A patch of exposed aromatic rings poses a problem of fit: a binder has to cover greasy, uneven surfaces without crowding them or stranding nearby polar groups away from water. This site on a bacterial DUF1905 domain-containing protein presents tryptophans and phenylalanines, mostly on strands, alongside threonines, serines and arginines.

The target sequence: MEGITVTVPLWRWQPATAPGAWYFVAIEGDAADRVRLAAISGQWLDGLRGFGSARVEARIGDSSWTTSVFPHRESGGWLLPVKAAIRKAEGLGEGDAVTVTVSL

The starting nanobody: EVQVVESGGGLVQPGGSLRLSCAASGFSSDDILATVGWYRQAPGNQHERVAIIALFDYIEYPDSVKGRFTISRDNAKNTGYLQMNSLKSEDTAVYYCAAMGLENGGKIYWGQGTQVTVSS

Backbone model:
């Protein structure tokens, strides 16, 4: 299956009780529904029914890596973490538009 | 290496309370405890999920424990908690914590379990 591609802003999250910050892109709308359908079988690959996350291969620019998408209750969509090594390699900061492809 | 250790189990009378802890250690400094799940297994039964907490405090409970159990976590300590109130004999089981970080490829780490016994 070809990947699911979105272009969305990179946004920053600071956990209330932990140091450091994490960066995410949100997959919403029709793209999120496509991820949900693909992840129905992938939830078994997380080793636990009902954990809600799905393992994906993610690509931004020339960078590819394995990670997970996590459910975002507020939007009904998914959050993809974009780790520091990827942000450095692709020159990304908070608010930048990011074109990301995920494959399940 | 990430390790998960449960504590707080024990013997309690019906109507009593227990608080379980799930301490996760060995995460890299670049990671956090993203998802904690609590599961239980009584002899002869399959594992039942009794609580999950994920990013941005997304929380679910099955009807069997809703209103009696409360999951929480403290990311500064990489520790999850399960407050169990109004315990019933049917809550007797081994309770397992499952934890997942943001950056370790979606691997889920399990503790060895802690016994909870609800008996008169």
């Amino acid at each position: 299956m070809e990947g699911i591609t979105v272009t969305v802003p990179l946004w920053r999250w600071q956990p209330a009780t932990a140091p450091g910050a994490w960066y995410f892109v949100a997959i919403e709308g029709d793209a999120a529904d496509r991820v949900r359908l693909a992840a129905i079988s992938g939830q078994w690959l997380d080793g636990l029914r009902g954990f809600g996350s799905a393992r994906v291969e993610a690509r931004i620019g020339d960078s590819s890596w394995t990670t997970s998408v996590f459910p975002h209750r507020e939007s009904g969509g998914w959050l993809l973490p974009v780790k520091a090594a990827i942000r450095k390699a692709e020159g990304l900061g908070e608010g930048d538009a990011v074109t990301v492809t995920v494959s399940l | 290496e990430v390790q998960v250790v449960e504590s707080g189990g024990g013997l309690v009378q019906p109507g009593g309370s227990l608080r379980l802890s799930c301490a996760a250690s060995g995460f890299s400094s670049d990671d956090i405890l993203a998802t904690v799940g609590w599961y239980r297994q009584a002899p002869g039964n399959q594992h039942e999920r009794v609580a999950i907490i994920a990013l941005f405090d997304y929380i679910e409970y099955p009807d069997s424990v809703k209103g009696r159990f409360t999951i929480s976590r403290d990311n500064a300590k990489n520790t999850g908690y399960l407050q169990m109130n109004s315990l019933k004999s049917e809550d007797t089981a081994v309770y397992y914590c499952a934890a997942m970080g943001l950056e370790n490829g979606g691997k889920i780490y399990w503790g060895q379990g802690t016994q909870v016994t609800v008996s008169s």

Every structure and every change in binding described here came from prediction, with nothing measured. The variants form a ranked series, each made from and compared with the best design so far, the incumbent. Numbering runs sequentially along each chain and follows no antibody scheme.

The first trial swapped L to V at position 102, in CDR3, and the calculation had no preference. Leucine had rested against the target's W22, F70 and P81. The shorter valine kept W22 and P81 and traded F70 for F24, so one hydrophobic contact may have made up for another. The starting design remained the incumbent.

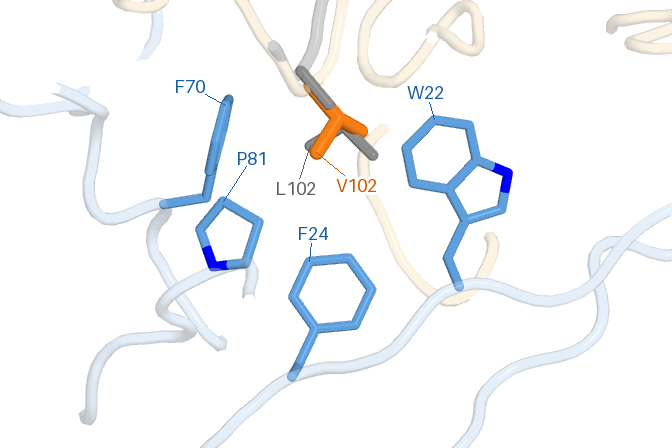
L to V at position 102, with the old side chain in gray, the new one in orange, and target W22, F24, F70 and P81 in blue. Throughout, dashed lines are the polar contacts of just the one model drawn; the text counts only contacts that most of the models share.

G to I at position 106, also in CDR3, was favored by the calculation. Glycine had only grazed target S68, whereas isoleucine lay against target R55, T66 and T67. Even these polar residues have carbon surfaces, and covering them probably helped. The backbone of neighboring binder G105 also gained a hydrogen bond to target S68. This variant became the incumbent.

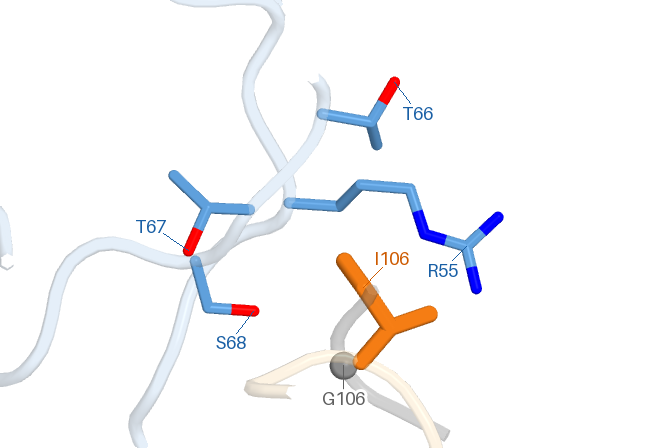
G to I at position 106, beside target R55, T66, T67 and S68.

In CDR1, A to F at position 34 was expected to hurt badly. Alanine's methyl group had sat against target F70. With phenylalanine, the binder could not be placed reliably, so there were no new contacts to read. A likely explanation is that the space was too small for a ring.

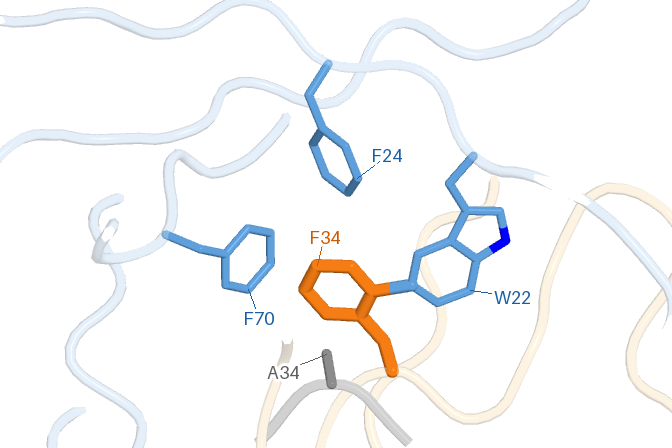
A to F at position 34, with target W22, F24 and F70.

Next door, T to N at position 35 came out about even. Threonine had touched target F51, and asparagine reached F70 as well. Meanwhile binder Y39 let go of F51 and formed a hydrogen bond to the backbone of target R49. The gains and losses may have canceled, and threonine stayed.

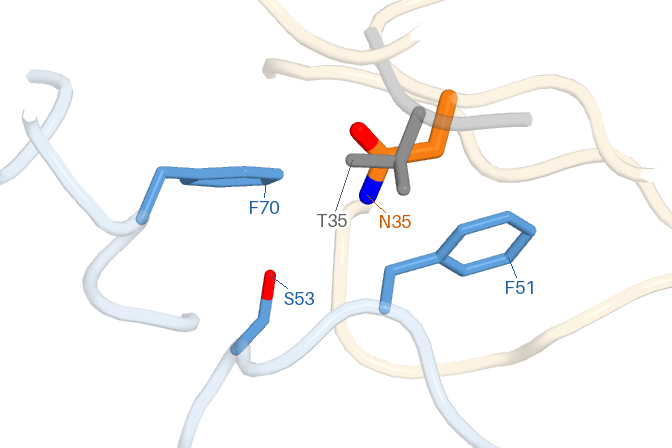
T to N at position 35, near target F51, S53 and F70.

Swapping S to P at position 28, in CDR1, left predicted binding essentially unchanged. Neither residue made lasting contact with the target. Proline restricts the backbone, but this stretch of loop seemed to accept the restriction without profiting from it, and the swap was not kept.

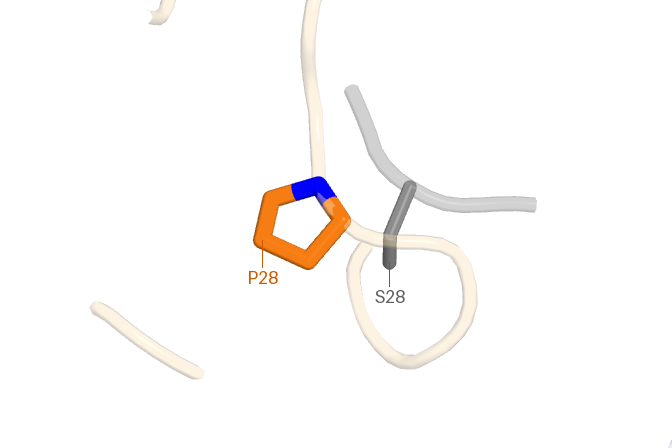
S to P at position 28, with no target residue close enough to draw.

The calculation disfavored A to F at position 99, in CDR3. Like alanine, the much larger phenylalanine only brushed target F51. Contacts elsewhere disappeared, including binder F56 with target F24 and binder I106 with target R55. The extra bulk may have disturbed the surrounding loops while covering little new target surface.

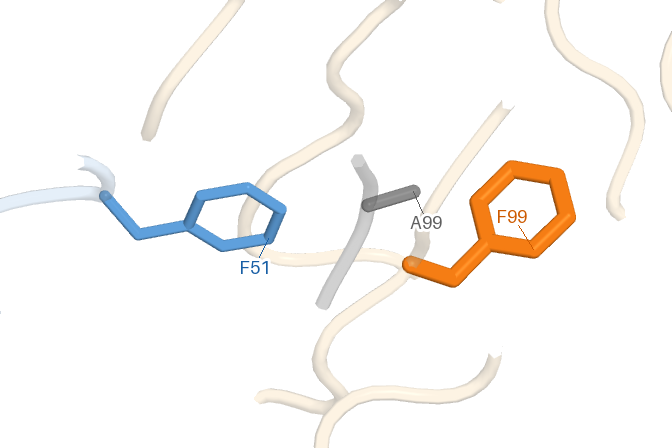
A to F at position 99, with target F51.

One trial combined S to T at position 29, in CDR1, with I to L at position 106, and the pair was expected to hurt. Position 29 lost a faint contact with target P19, while leucine met the same target R55, T66 and T67 as isoleucine had. Binder R49 and Y58 lost their packing against target G50 and P71, respectively. Isoleucine's branching may fit better, but neither swap was tested alone.

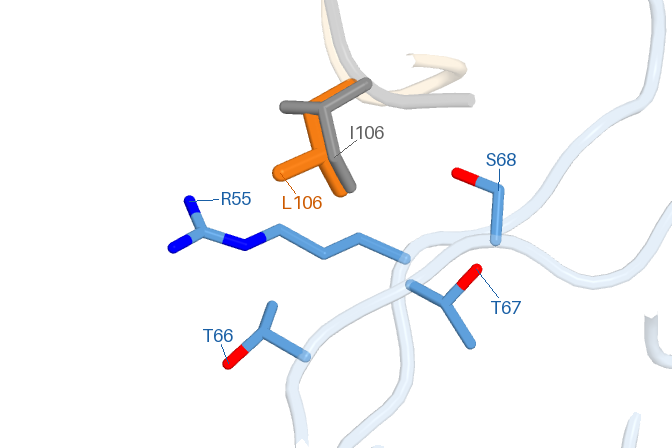
I to L at position 106, beside target R55, T66, T67 and S68.

T to Y at position 35, together with Y to Q at position 58 in CDR2, was strongly disfavored. The new Y35 reached target F70 as well as F51, while binder L102 lost F70. At position 58, tyrosine had lain along target P71, H72 and R73. Glutamine kept H72 and hydrogen-bonded to the backbone of P71 and R73, and binder E60 gained a salt bridge to R73. These polar gains apparently could not offset crowding at 35, the missing ring at 58, or both.

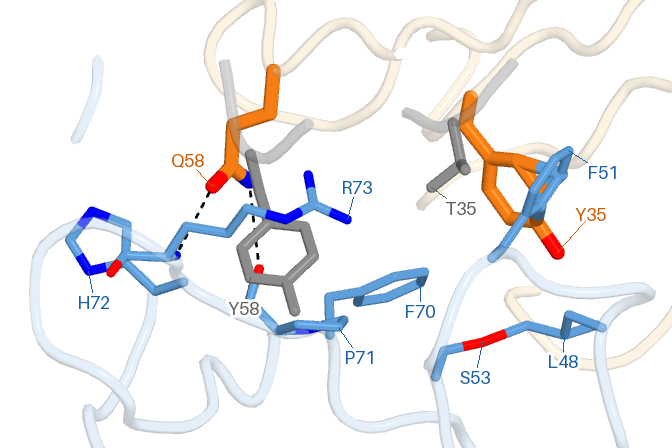
T to Y at position 35 and Y to Q at position 58, with target F51, F70, P71, H72 and R73.

On its own, Y to K at position 58 was expected to hurt severely. Tyrosine's contacts with target P71, H72 and R73 gave way to a complex with no dependable arrangement. Losing the broad ring would fit both this result and the glutamine trial, and a positive charge near R73 may have added repulsion.

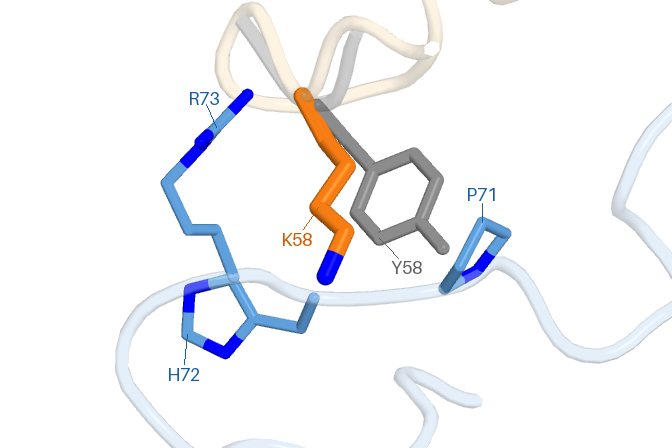
Y to K at position 58, overlaid on the incumbent's pose beside target P71, H72 and R73.

Back in CDR1, I to Y at position 32 was disfavored. Isoleucine had nestled against target W13 and W22, while tyrosine kept W22 and exchanged W13 for P19. The binder shifted, and its F56, Y58 and A98 lost touch with target W11, P71 and F51, respectively. Making room for the longer side chain probably cost good packing elsewhere.

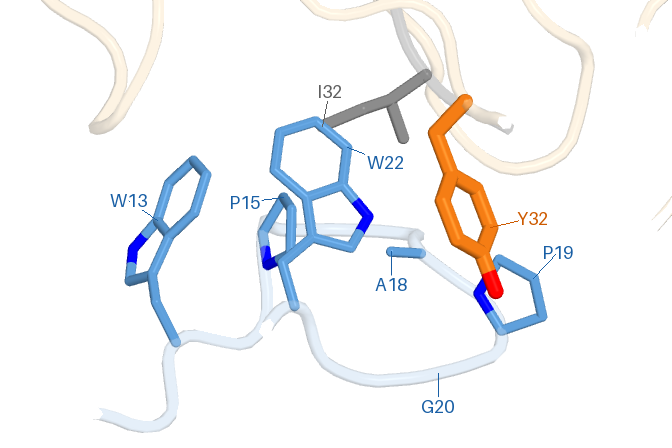
I to Y at position 32, among target W13, P15, P19 and W22.

F to L at position 56, in CDR2, made little difference to the prediction. Phenylalanine had contacted target W11, W13, F24, H72 and L79, of which leucine retained W13 and L79. Binder L55 also reached L79, and new backbone hydrogen bonds appeared elsewhere, perhaps compensating for the smaller side chain. The incumbent kept its phenylalanine.

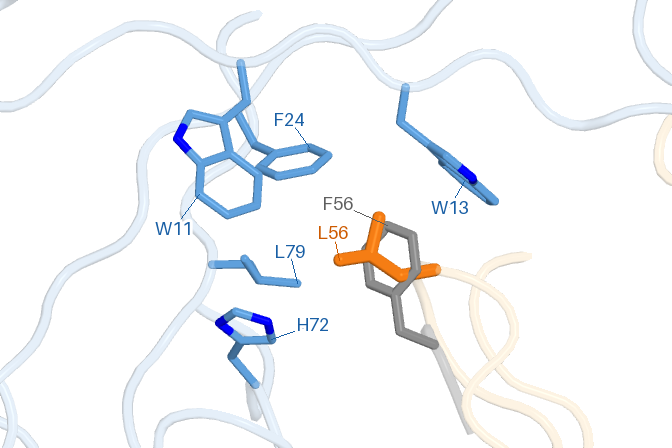
F to L at position 56, with target W11, W13, F24, H72 and L79.

Pairing T to F at position 35 with A to I at position 98, in CDR3, was expected to hurt. Both original residues had touched target F51. Phenylalanine still did, but isoleucine had no stable partner on the target, and binder I106 lost target R55. The space around F51 may have been overfilled, though the two swaps' effects could not be separated.

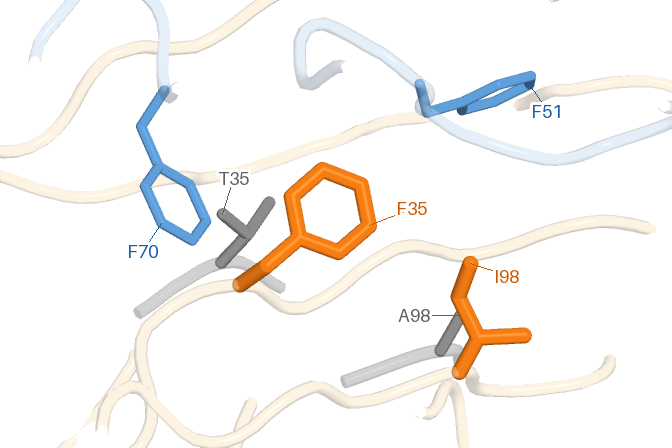
T to F at position 35 and A to I at position 98, near target F51 and F70.

D to A at position 57, in CDR2, came with G to P at position 105, in CDR3, and the calculation favored the combination. Aspartate had only skimmed target R73, and alanine made no persistent contact. Glycine had hydrogen-bonded through its backbone to target S68. Proline lost the backbone-to-backbone bond but retained a hydrogen bond to S68, and it settled against target T67 and F70. Added packing and a stiffer loop are plausible reasons, although removing the aspartate's charge may also have mattered. Both swaps joined I106 in the new incumbent.

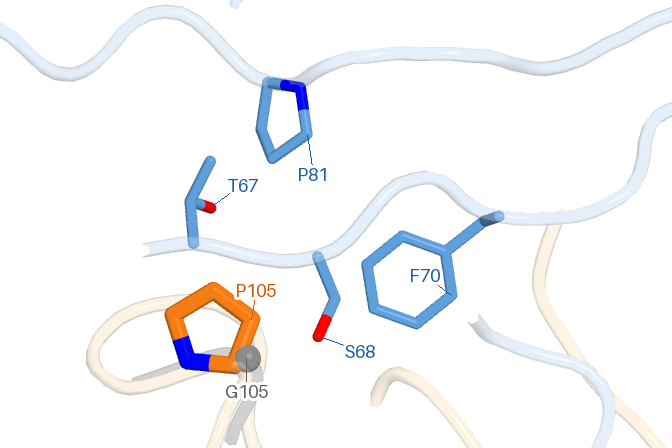
G to P at position 105, with target T67, S68, F70 and P81.

Against that incumbent, A to M at position 98 was disfavored. Both side chains touched target F51, and the contacts did not explain the difference. Taken with the earlier trial containing isoleucine here, the result suggested a preference for a small residue.

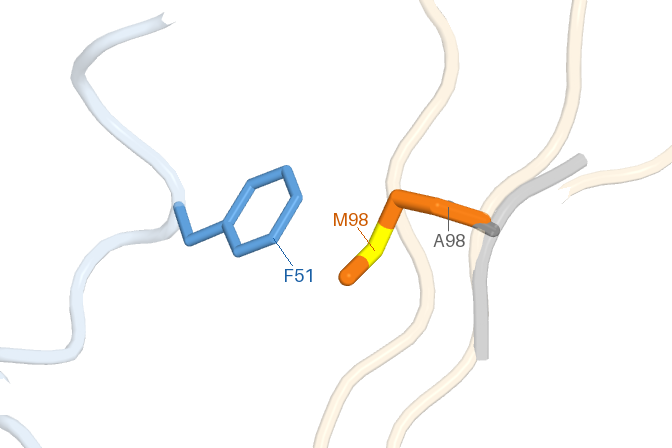
A to M at position 98, beside target F51.

The swap of L to N at position 55, in CDR2, was expected to do considerable harm. Leucine had pressed against target W13 and F24, whereas asparagine scarcely reached W13. The two are similar in size, so the likely cost lay in offering a polar amide to aromatic rings that had been covered by hydrocarbon.

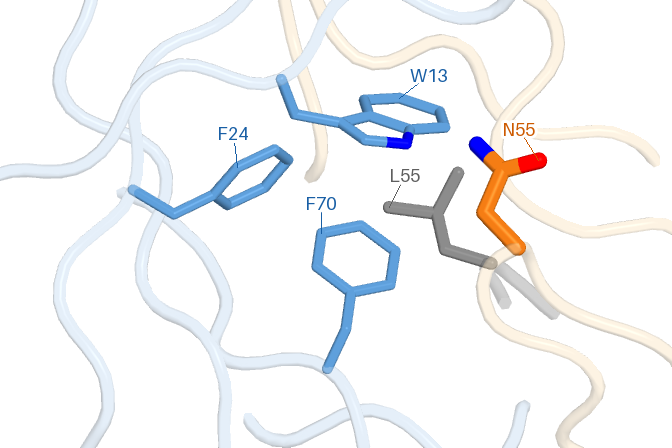
L to N at position 55, with target W13, F24 and F70.

The calculation disfavored F to W at position 56. Tryptophan met the same target W11, W13, F24, H72 and L79 as phenylalanine, but neighboring binder L55 lost target F24. Since leucine had been tolerated here, the position may accept a smaller hydrophobic group more readily than a larger one.

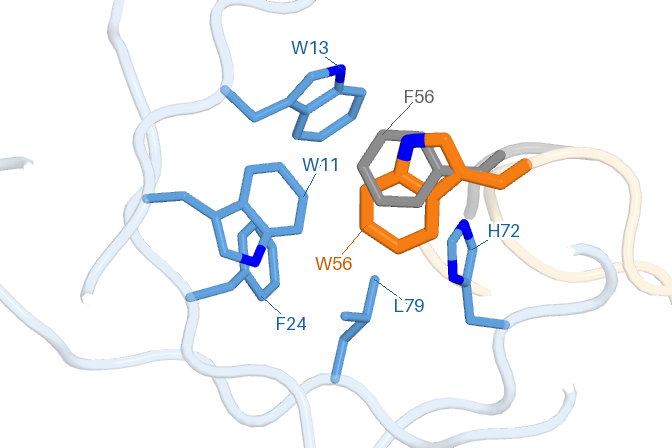
F to W at position 56, among target W11, W13, F24, H72 and L79.

F to Y at position 56, combined with I to K at position 106, was heavily disfavored. Phenylalanine had occupied the hydrophobic patch around target W13, and isoleucine had covered target T66 and T67. The variant yielded no trustworthy placement. Burying a hydroxyl or replacing a hydrophobic contact with a charge could each be costly, and this trial could not tell them apart.

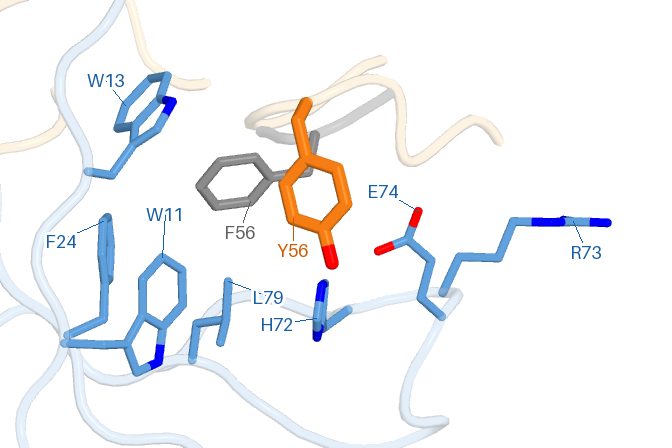
F to Y at position 56, overlaid on the incumbent's pose near target W11, W13, F24, H72 and L79.

The best design overall carried D to A at position 57, G to P at position 105 and G to I at position 106. The calculation strongly favored it over the start, with moderate confidence in its modeled interface.

Its sequence: EVQVVESGGGLVQPGGSLRLSCAASGFSSDDILATVGWYRQAPGNQHERVAIIALFAYIEYPDSVKGRFTISRDNAKNTGYLQMNSLKSEDTAVYYCAAMGLENPIKIYWGQGTQVTVSS

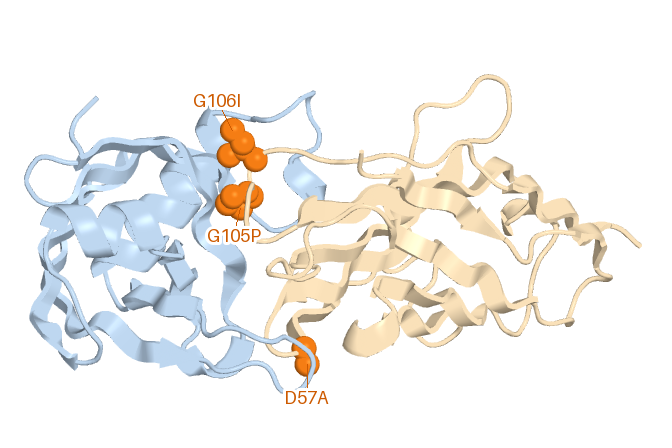
The whole final complex, with the target in pale blue, the binder in pale orange and the side chains that differ from the start as orange spheres.

For this target, the predictions favor hydrophobic side chains of carefully matched size. Binder I32, L55 and F56 cover the aromatic patch around target W13: aliphatic residues suit 32 and 55, and either phenylalanine or leucine suits 56. Position 58 is best left as tyrosine beside target P71 and R73. Around target F51 and F70, small residues at binder positions 34, 35 and 98 sit alongside the larger Y39, I52, M100 and I108, with leucine or valine acceptable at 102. Along the target strand from T66 to S68, the predictions favor isoleucine at binder position 106 and proline at 105, the latter tested only together with alanine at 57. They argue against extra bulk at 32, 34, 56, 98 or 99, a polar amide at 55 and a positive charge at 58.